# An antibody Fv against a TetR/AcrR family regulator

A surface that mixes charged and oily side chains sets a binder two tasks: to shield the nonpolar groups from water, and to leave the charges with either water or a partner. The largely helical site considered here, on a TetR/AcrR family transcriptional regulator from Chloroflexota, is such a surface. All structures and binding effects below are predicted by computation, not measured.

Target: MPQKAKPEDRRIRRTRQLLQTALSELILEKGYEKVTVQDVIDRANVGRSTFYAHFESLDHLLLSGFEPLRAQFEDFLSGAEFDNESPWALSLTMFQQVQKQQGGFITLTHIQKFLYGYLLEHLKSSLPKRNKNIPPELLAHYVASSFIALMTWWIDNDYPLPAEKMNELFRQLVEPGTMALMMG

Starting Fv: VH: EVQLVESGAEVKKPGSSVKVSCMASGGTFDDQAFSWVRQAPGQGLEWMGGIDLLLERTNYAQKFQGRVTITADASTSTVYMELSSLRSEDTAVYYCARLRKIYFFLIPLYLIDVWGQGTTVTVSS VL: QSALTQPASLSGSPGQSITISCSGSSSDVGGLNFVSWYQQHPGKAPKLIIYDVSKRPSGVSDRLSGSKSGTTASLTISGLQAEDEADYYCSSSGSRLRIVFGGGTKLTVL

Predicted structure:
């Protein structure tokens, strides 16, 4: 039997989604670099104190937009149709999303921060059992930076390969070394 | 699994109003979004409007602005569509539909993932 | 009115491949970057067959595929069968709870 959301939890989700929607609309209208907190609270029809109750900054708000993608993959990993290929589904999704819409929404810096955080969390749960001498921060940084390097080249050369091929190459370049380090 | 059960067929006179209901089961009703889509005999699908219950927002297609009202009752898990000033061209099958958010980076986009069976509304003099 | 243009009808023979086009322009982010396709048999409610341009929901045949090139999205049905005879609608979404349908394509299997 599905549980009803508590009123306080629902109000928090509503406010966060209103702010996220306002930011996305403003980015489409004038680009991220021209958006202010005042623009966002005006569009969302919330107070400035309400904004800061939920987010530390516009960057924090922007990065929170990646959490639905993360939640979808975490639900997939815990669902009945789990696949050992799931970690590489996230990187494929990132290649696909960037190719579909260039400009305005996503900076490579925000993608790197999101991937680093995701990978760091995953690696901390698994690395201590496999190889104690490698800091998980180092490996997460390497993998996220390697992804950005491939993405940068792909964008700079006007997308000469399909997203699926880019993800295959990313996996081929990164997985053998990371697996070798994790095995030990 | 989400299921949508619509109210029964109706016959109405021109100038009157109709209010069609759609009971949703499954999931958390208050967190969901819904649309109404109609289809006149032999015609295509026509989006009328939608409601996002979490954000408490409604939006209507320009063609129906001013004549359509979409509301919901969380205590009965029911979405309503009311169409006023009925004309013969409003004769159609009216579908309720559950919306799913698919994220395109920062932006939630809506798609219809569950359709009701449809309710026929006939407007005749 | 609809910003998405589909051919009104198409026909094919069993075993053939047929492609249904969906053309449009949109200043919204969703547009052709987020296209879904619906199949509707006579007297039945529509059914989602393709979303996000090319993804198939569980239970949809791999004979159905979606793609996009430039300002045109396409639904391709390979190995055409009698059961594929139906109406097909493309759809797009905007960022503000707005959905647009194409005019629909009646597919006849001869």
């Amino acid at each position: 039997m599905p549980q009803k959301a508590k009123p306080e939890d629902r109000r928090i989700r509503r406010t966060r989604q209103l702010l996220q929607t306002a930011l996305s609309e403003l980015i489409l209208e004038k680009g991220y670099e021209k958006v202010t907190v005042q623009d966002v609270i005006d569009r969302a029809n919330v107070g400035r104190s309400t904004f800061y109750a939920h987010f530390e900054s516009l960057d924090h708000l922007l990065l929170s937009g990646f959490e639905p993608l993360r939640a979808q993959f975490e639900d997939f990993l815990s669902g009945a149709e789990f696949d050992n290929e799931s970690p590489w589904a996230l990187s494929l999704t990132m290649f696909q999303q960037v190719q579909k819409q260039q400009g305005g929404f996503i900076t490579l810096t925000h993608i790197q921060k999101f991937l680093y955080g995701y990978l760091l969390e995953h690696l901390k749960s698994s690395l201590p059992k496999r190889n104690k001498n490698i800091p998980p921060e180092l490996l997460a940084h390497y993998v996220a930076s390697s992804f950005i390097a491939l993405m940068t080249w792909w964008i700079d050369n006007d997308y000469p390969l399909p997203a699926e091929k880019m993800n295959e190459l990313f996996r081929q370049l990164v997985e053998p070394g990371t697996m070798a380090l994790m095995m030990g | 699994e989400v299921q949508l059960v619509e109210s029964g067929a109706e016959v109405k006179k021109p100038g009157s109003s109709v209010k069609v209901s759609c009971m949703a089961s499954g999931g958390t009703f208050d967190d969901q979004a819904f649309s109404w889509v109609r289809q006149a005999p032999g015609q295509g699908l026509e989006w009328m409007g939608g409601i996002d219950l979490l954000l408490e927002r409604t939006n209507y297609a320009q063609k129906f602005q001013g004549r359509v009202t979409i509301t919901a009752d969380a205590s009965t898990s029911t979405v309503y569509m009311e169409l006023s000033s009925l004309r013969s061209e409003d004769t159609a099958v009216y579908y309720c539909a559950r919306l799913r958010k698919i994220y395109f980076f920062l932006i939630p986009l809506y798609l219809i993932d569950v359709w009701g069976q449809g309710t026929t509304v006939t407007v005749s003099s | 009115q609809s910003a998405l243009t589909q051919p009104a009808s198409l026909s094919g023979s069993p075993g053939q491949s047929i492609t249904i086009s969906c053309s449009g322009s949109s200043s919204d982010v969703g547009g052709l970057n987020f296209v879904s396709w619906y199949q509707q048999h006579p007297g039945k409610a529509p059914k989602l067959i393709i979303y996000d341009v090319s993804k198939r929901p569980s239970g949809v045949s791999d004979r159905l595929s979606g793609s996009k090139s430039g300002t045109t999205a396409s639904l391709t049905i390979s190995g055409l069968q009698a059961e594929d005879e139906a109406d097909y609608y493309c759809s797009s979404s905007g960022s503000r709870l707005r959905i647009v349908f194409g005019g629909g394509t009646k597919l006849t299997v001869l």

Numbering runs sequentially along each chain. Binder residues are labelled VH or VL, and unlabelled residues belong to the target. Each mutant is built on and compared with the baseline, the best design up to that point.

## 1. VH E56W + R57I

For the VH E56W + R57I mutant, the predicted strength of binding shrinks. In the baseline, VH E56 in CDR-H2 forms salt bridges with R10 and R14, while VH R57 grazes T21 and E25. The mutant cannot be placed reliably. Tryptophan cannot balance the arginines' charge, a plausible cost, though the two substitutions are not separated.

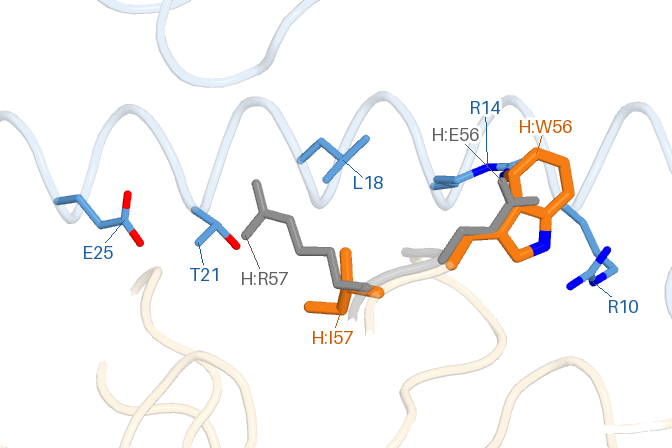
VH E56W + R57I near target R10, R14, T21 and E25, with old side chains gray, new ones orange and target residues blue. Throughout, dashed lines are the polar contacts of just the one model drawn; a bond that most other predictions lack is treated as absent in the text.

## 2. VH D31G + E56K + F105L + VL V29Y

In the VH D31G + E56K + F105L + VL V29Y mutant, predicted recognition of the target is far poorer than in the baseline. Glycine removes the VH D31 salt bridge to R13, and lysine puts a positive charge where VH E56 meets R10 and R14. VH F105 gives up its ring, while VL V29 has no lasting contact to lose. Electrostatic mismatch may contribute, but no dependable structure emerges to show it.

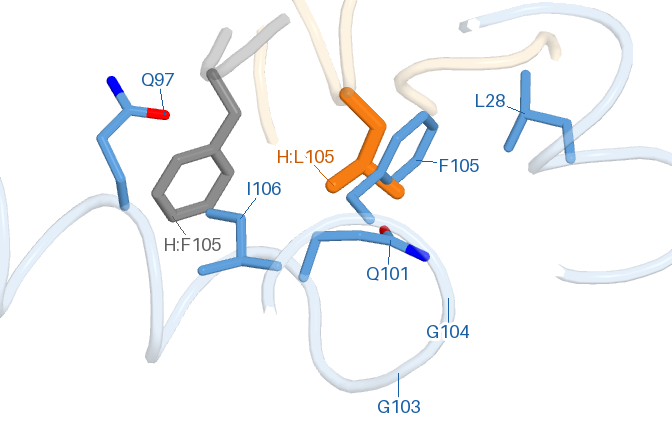
VH F105L, overlaid on the baseline pose, with target Q97, Q101, F105 and I106.

## 3. VH Y103H + F105Y + L106R + VL D52N

Against the target, VH Y103H + F105Y + L106R + VL D52N makes for a much worse predicted binder. In the baseline's CDR-H3, VH Y103 touches P68, VH F105 meets Q97 and I106, and VH L106 nestles against L23, L62 and G65. VL D52 pairs with K100. Putting arginine among leucines and neutralizing that aspartate could both be costly, but the mutant's placement is uncertain.

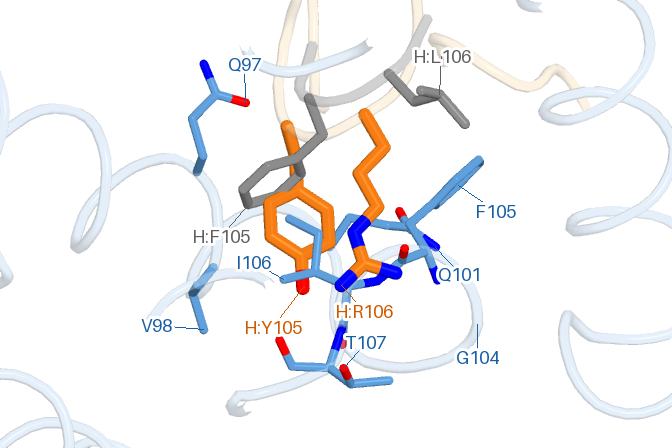
VH L106R and F105Y, overlaid on the baseline pose, with target Q97, V98, F105 and I106.

## 4. VH D31Q + K101T

The VH D31Q + K101T mutant is computed to be strongly destabilizing for binding. Glutamine lacks the charge that links VH D31 to R13, and threonine is probably too short to keep the VH K101 hydrogen bond to Q17. With no trustworthy arrangement for the mutant, either loss could be responsible.

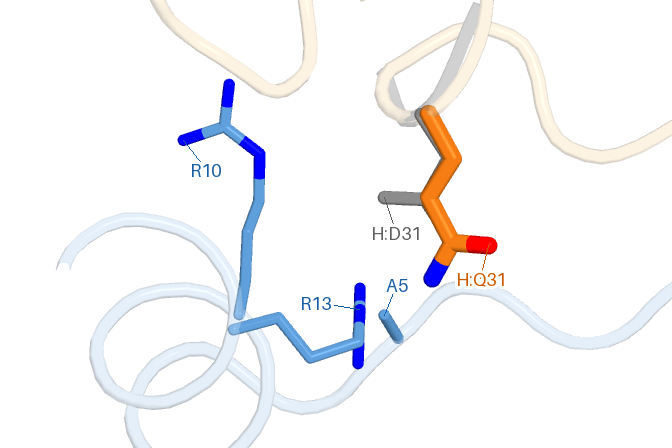
VH D31Q, overlaid on the baseline pose, with target A5, R10 and R13.

## 5. VH F105L

Our model estimates that VH F105L diminishes binding. The phenylalanine lies against Q97 and I106, whereas the leucine mutant finds no well-defined position. Since both side chains are nonpolar, this single substitution suggests that the ring's size or flat shape matters.

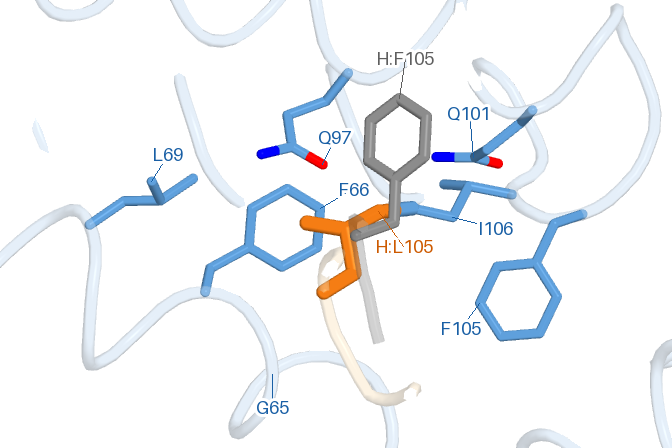
VH F105L with target F66, Q97, F105 and I106.

## 6. VH L54M + L55P + Y103V + F105W

The affinity of the VH L54M + L55P + Y103V + F105W mutant is estimated to be far below the baseline's. Before substitution, VH L54 covers R10 and R14, VH L55 covers Q17 and L18, and VH Y103 and VH F105 make their CDR-H3 contacts. Proline may distort CDR-H2 and tryptophan may crowd its neighbours, but the mutant's geometry is too uncertain to say.

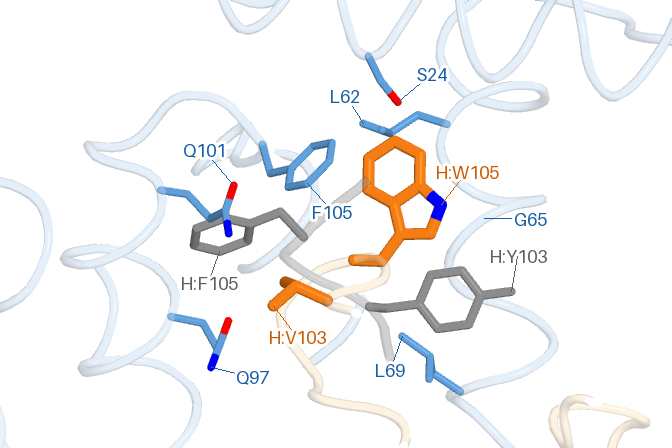
VH F105W and Y103V with target L62, G65, Q97 and F105.

## 7. VH L54F + Y103N

For the VH L54F + Y103N mutant, the predicted strength of binding grows. VH F54 keeps the leucine's contacts with R10 and R14 and extends to R13 and Q17. An aromatic face suits arginines, offering surface for their aliphatic stems and π electrons for their charge.

VH N103 lets go of P68 and takes no regular partner. Elsewhere, VH F105 reaches L62 and G65 and VH P108 meets T21, while the salt bridge from VH D31 to R13 disappears. Both substitutions enter the baseline.

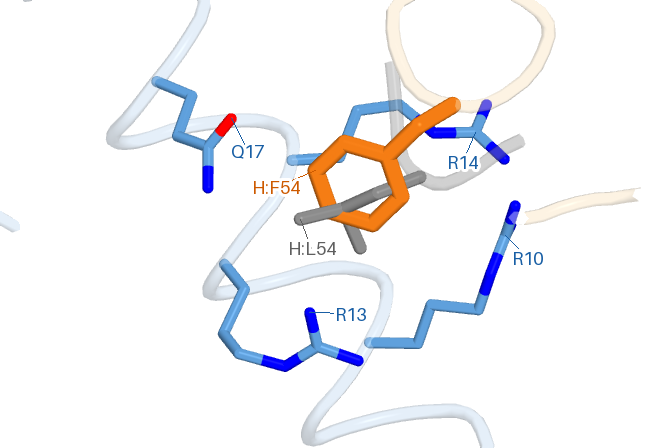
VH L54F with target R10, R13, R14 and Q17.

## 8. VH D30G + L106G

In the VH D30G + L106G mutant, modelled recognition is far poorer than in the baseline. VH position 30 keeps its backbone hydrogen bond to R10. VH G106, however, trades the leucine's contacts with Q20, L23, L62, G65 and target F105 for a main-chain hydrogen bond to G65. Emptying this largely nonpolar space is the likelier cause, although glycine may also loosen either loop.

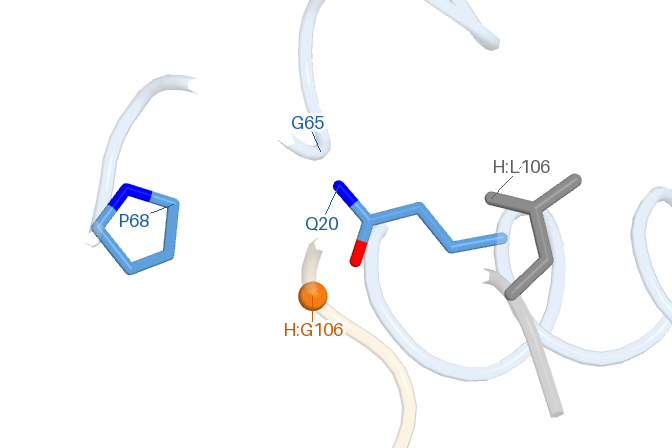
VH L106G, with the baseline laid onto the mutant's pose, near target Q20, G65 and P68.

## 9. VH I107L

Against the target, VH I107L makes for a better predicted binder. The leucine retains the contact with target F105 and adds S24, although VH L106 loses L23 and VL R96 loses its salt bridge to E29. The two side chains are isomers, so moving the branch away from the backbone presumably improves the fit. VH L107 joins the baseline.

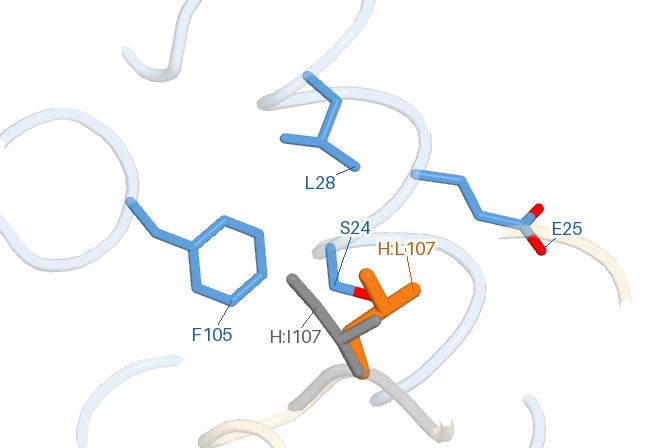
VH I107L with target S24, E25, L28 and F105.

## 10. VH F104L + L106F + VL N33S + R96K

The VH F104L + L106F + VL N33S + R96K mutant is computed to be stabilizing for binding. VH F106 adds L23, S24 and I106 to the leucine's Q20, L62 and G65, apparently filling the space more completely. VH L104 keeps K100 and Q101 and gains Q97 and target F105. Between them, VH F105 exchanges L62 and G65 for Q97 and V98.

VL S33 preserves the hydrogen bond to the K100 backbone and adds one to Q102. VL K96 forms a salt bridge with E29 but remains near the like-charged R43. No substitution can be credited alone, and all four are carried forward.

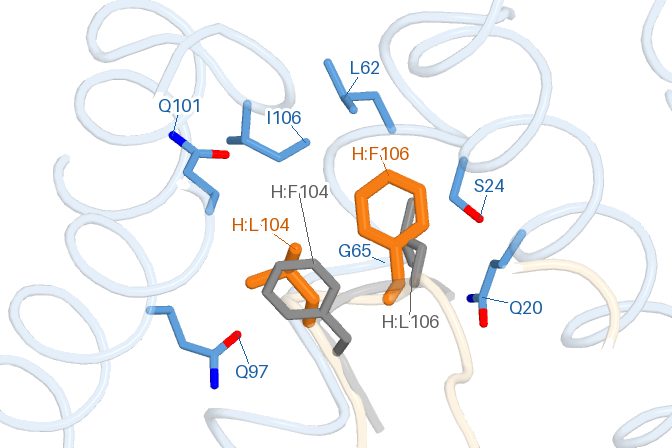
VH L106F and F104L with target Q20, S24, L62, G65, Q97, Q101 and I106.

## 11. VL G30R

Our model estimates that VL G30R weakens binding. The glycine, in CDR-L1, only skims K100, Q101 and Q102, whereas arginine lies against L28 and hydrogen-bonds to the Q101 backbone. Yet VH F105 loses V98, VH F106 loses I106, and VH L107 moves from E25 to L28. The added bulk may buy peripheral contacts at the expense of CDR-H3 packing.

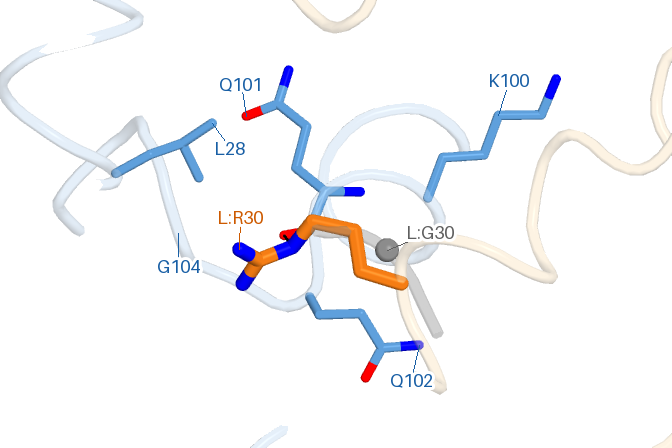
VL G30R with target L28, K100, Q101 and Q102.

## 12. VH F106N + VL G30R

The affinity of the VH F106N + VL G30R mutant is estimated to be lower than the baseline's. The small, polar VH N106 holds Q20 and G65 but gives up L23, S24, L62 and I106. VL R30 touches L28, Q101 and Q102, while VL D28 and VL V29 leave L28. Because VL G30R is unfavourable by itself, the asparagine's share is unclear.

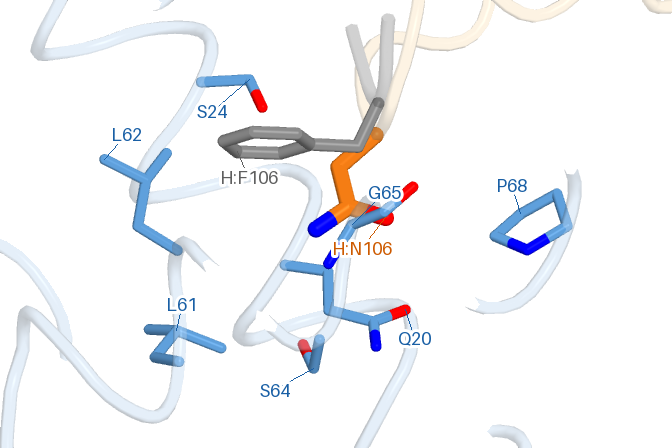
VH F106N with target Q20, S24, L62 and G65.

## 13. VH D31K + F54E + F106Y + VL G30Q

For the VH D31K + F54E + F106Y + VL G30Q mutant, the predicted strength of binding shrinks sharply. Lysine reverses the charge of VH D31, now paired with R10, and glutamate removes the VH F54 ring from the arginines. VH Y106 brings a hydroxyl to mostly nonpolar surroundings, and VL Q30 adds bulk. Any could contribute, and the mutant's new contacts cannot be determined.

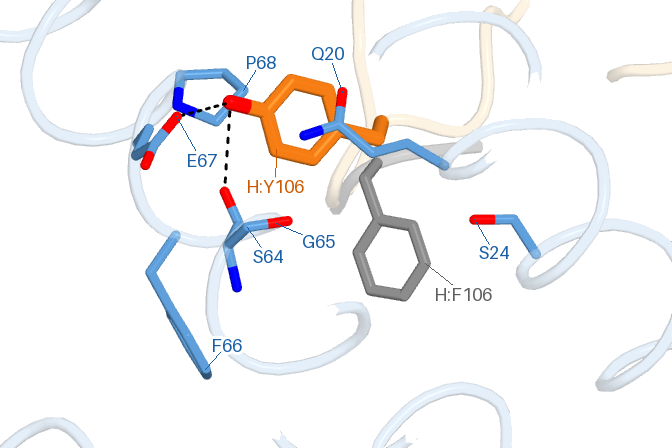
VH F106Y with target Q20, S24, G65 and F66.

## 14. VH R57H + K101N + VL D28Y + K96R

In the VH R57H + K101N + VL D28Y + K96R mutant, computed recognition falls far below the baseline's. VH H57 keeps L18 but loses the salt bridge to E25, and VL R96 pairs with E25 in place of E29. VH N101 drops a faint contact with Q17, and VL Y28 leaves L28. VH F105 and VH F106 also lose V98 and L23, respectively, so the penalty may combine poorer charge pairing with looser packing.

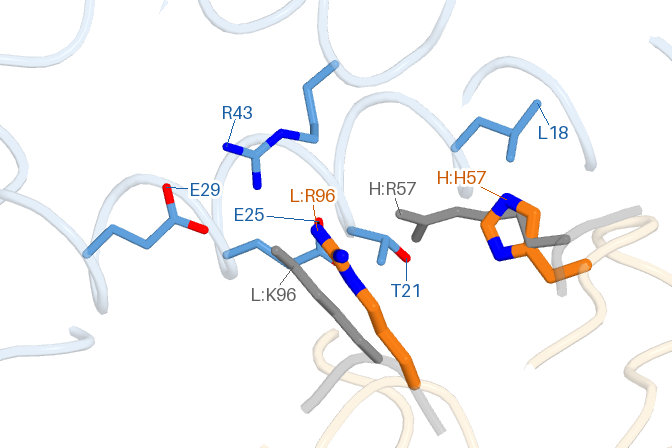
VL K96R and VH R57H with target L18, E25, E29 and R43.

## 15. VH F54L

Against the target, VH F54L makes for a much worse predicted binder. Leucine retains R10, R14 and the backbone hydrogen bond to R14, but no longer covers R13 or Q17. VH D31 regains its salt bridge to R13, apparently without compensating. This reversion isolates the ring's value and suggests that it also contributes to the gain in mutant 7.

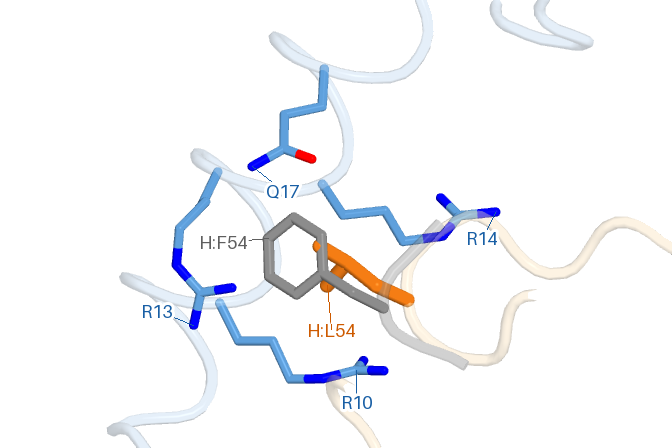
VH F54L with target R10, R13, R14 and Q17.

## 16. VH L104E + L107A

The VH L104E + L107A mutant is computed to be strongly destabilizing for binding. VH E104 abandons Q97, K100, Q101 and target F105 and only brushes P68, while VH A107 touches T21 in place of S24, E25 and target F105. The Fv shifts, and VH F105 loses V98 and its backbone hydrogen bond to Q97. The two leucines together seem to hold the loop in register.

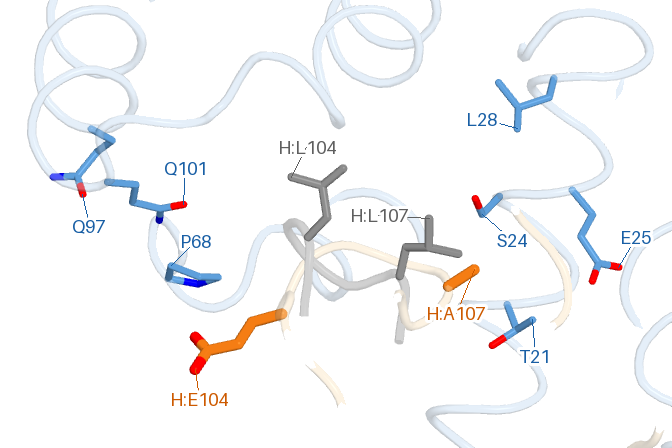
VH L107A and L104E with target T21, S24, E25, P68, Q97 and Q101.

## What the site asks of a binder

The best design is mutant 10, which differs from the start by VH L54F + Y103N + F104L + L106F + I107L and VL N33S + R96K. It is predicted to bind far better than the starting Fv, through a confidently modelled interface.

Final Fv: VH: EVQLVESGAEVKKPGSSVKVSCMASGGTFDDQAFSWVRQAPGQGLEWMGGIDLFLERTNYAQKFQGRVTITADASTSTVYMELSSLRSEDTAVYYCARLRKINLFFLPLYLIDVWGQGTTVTVSS VL: QSALTQPASLSGSPGQSITISCSGSSSDVGGLSFVSWYQQHPGKAPKLIIYDVSKRPSGVSDRLSGSKSGTTASLTISGLQAEDEADYYCSSSGSKLRIVFGGGTKLTVL

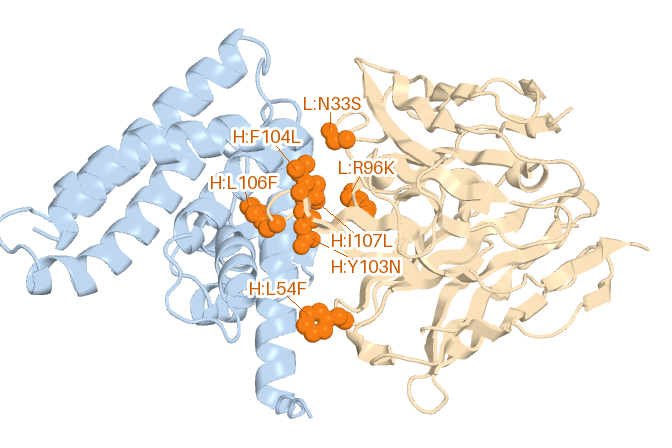
The final complex, with the target pale blue, the binder pale orange and side chains that differ from the start as orange spheres.

The predictions favour a nonpolar CDR-H3 from VH 104 to 107. VH F105 sits among F66, V98, I106, I111 and target F105, VH F106 faces L23, L62 and G65, and leucines flank the pair. A further ring, VH F54, spans R10, R13, R14 and Q17. Single substitutions support phenylalanine over leucine at VH 54 and 105 and leucine over isoleucine at VH 107. The other preferences rest mainly on combined changes.

Around this core, the predictions favour complementary charges: VH D31 and VH E56 facing R10 and R14, and VH R57 and VL K96 facing E25 and E29. They also favour a small hydrogen-bonding residue at VL 33 and glycine over arginine at VL 30. They argue against positive charge beside the target's arginines, small or charged side chains in the nonpolar stretch of CDR-H3, and extra rim contacts that disturb its packing.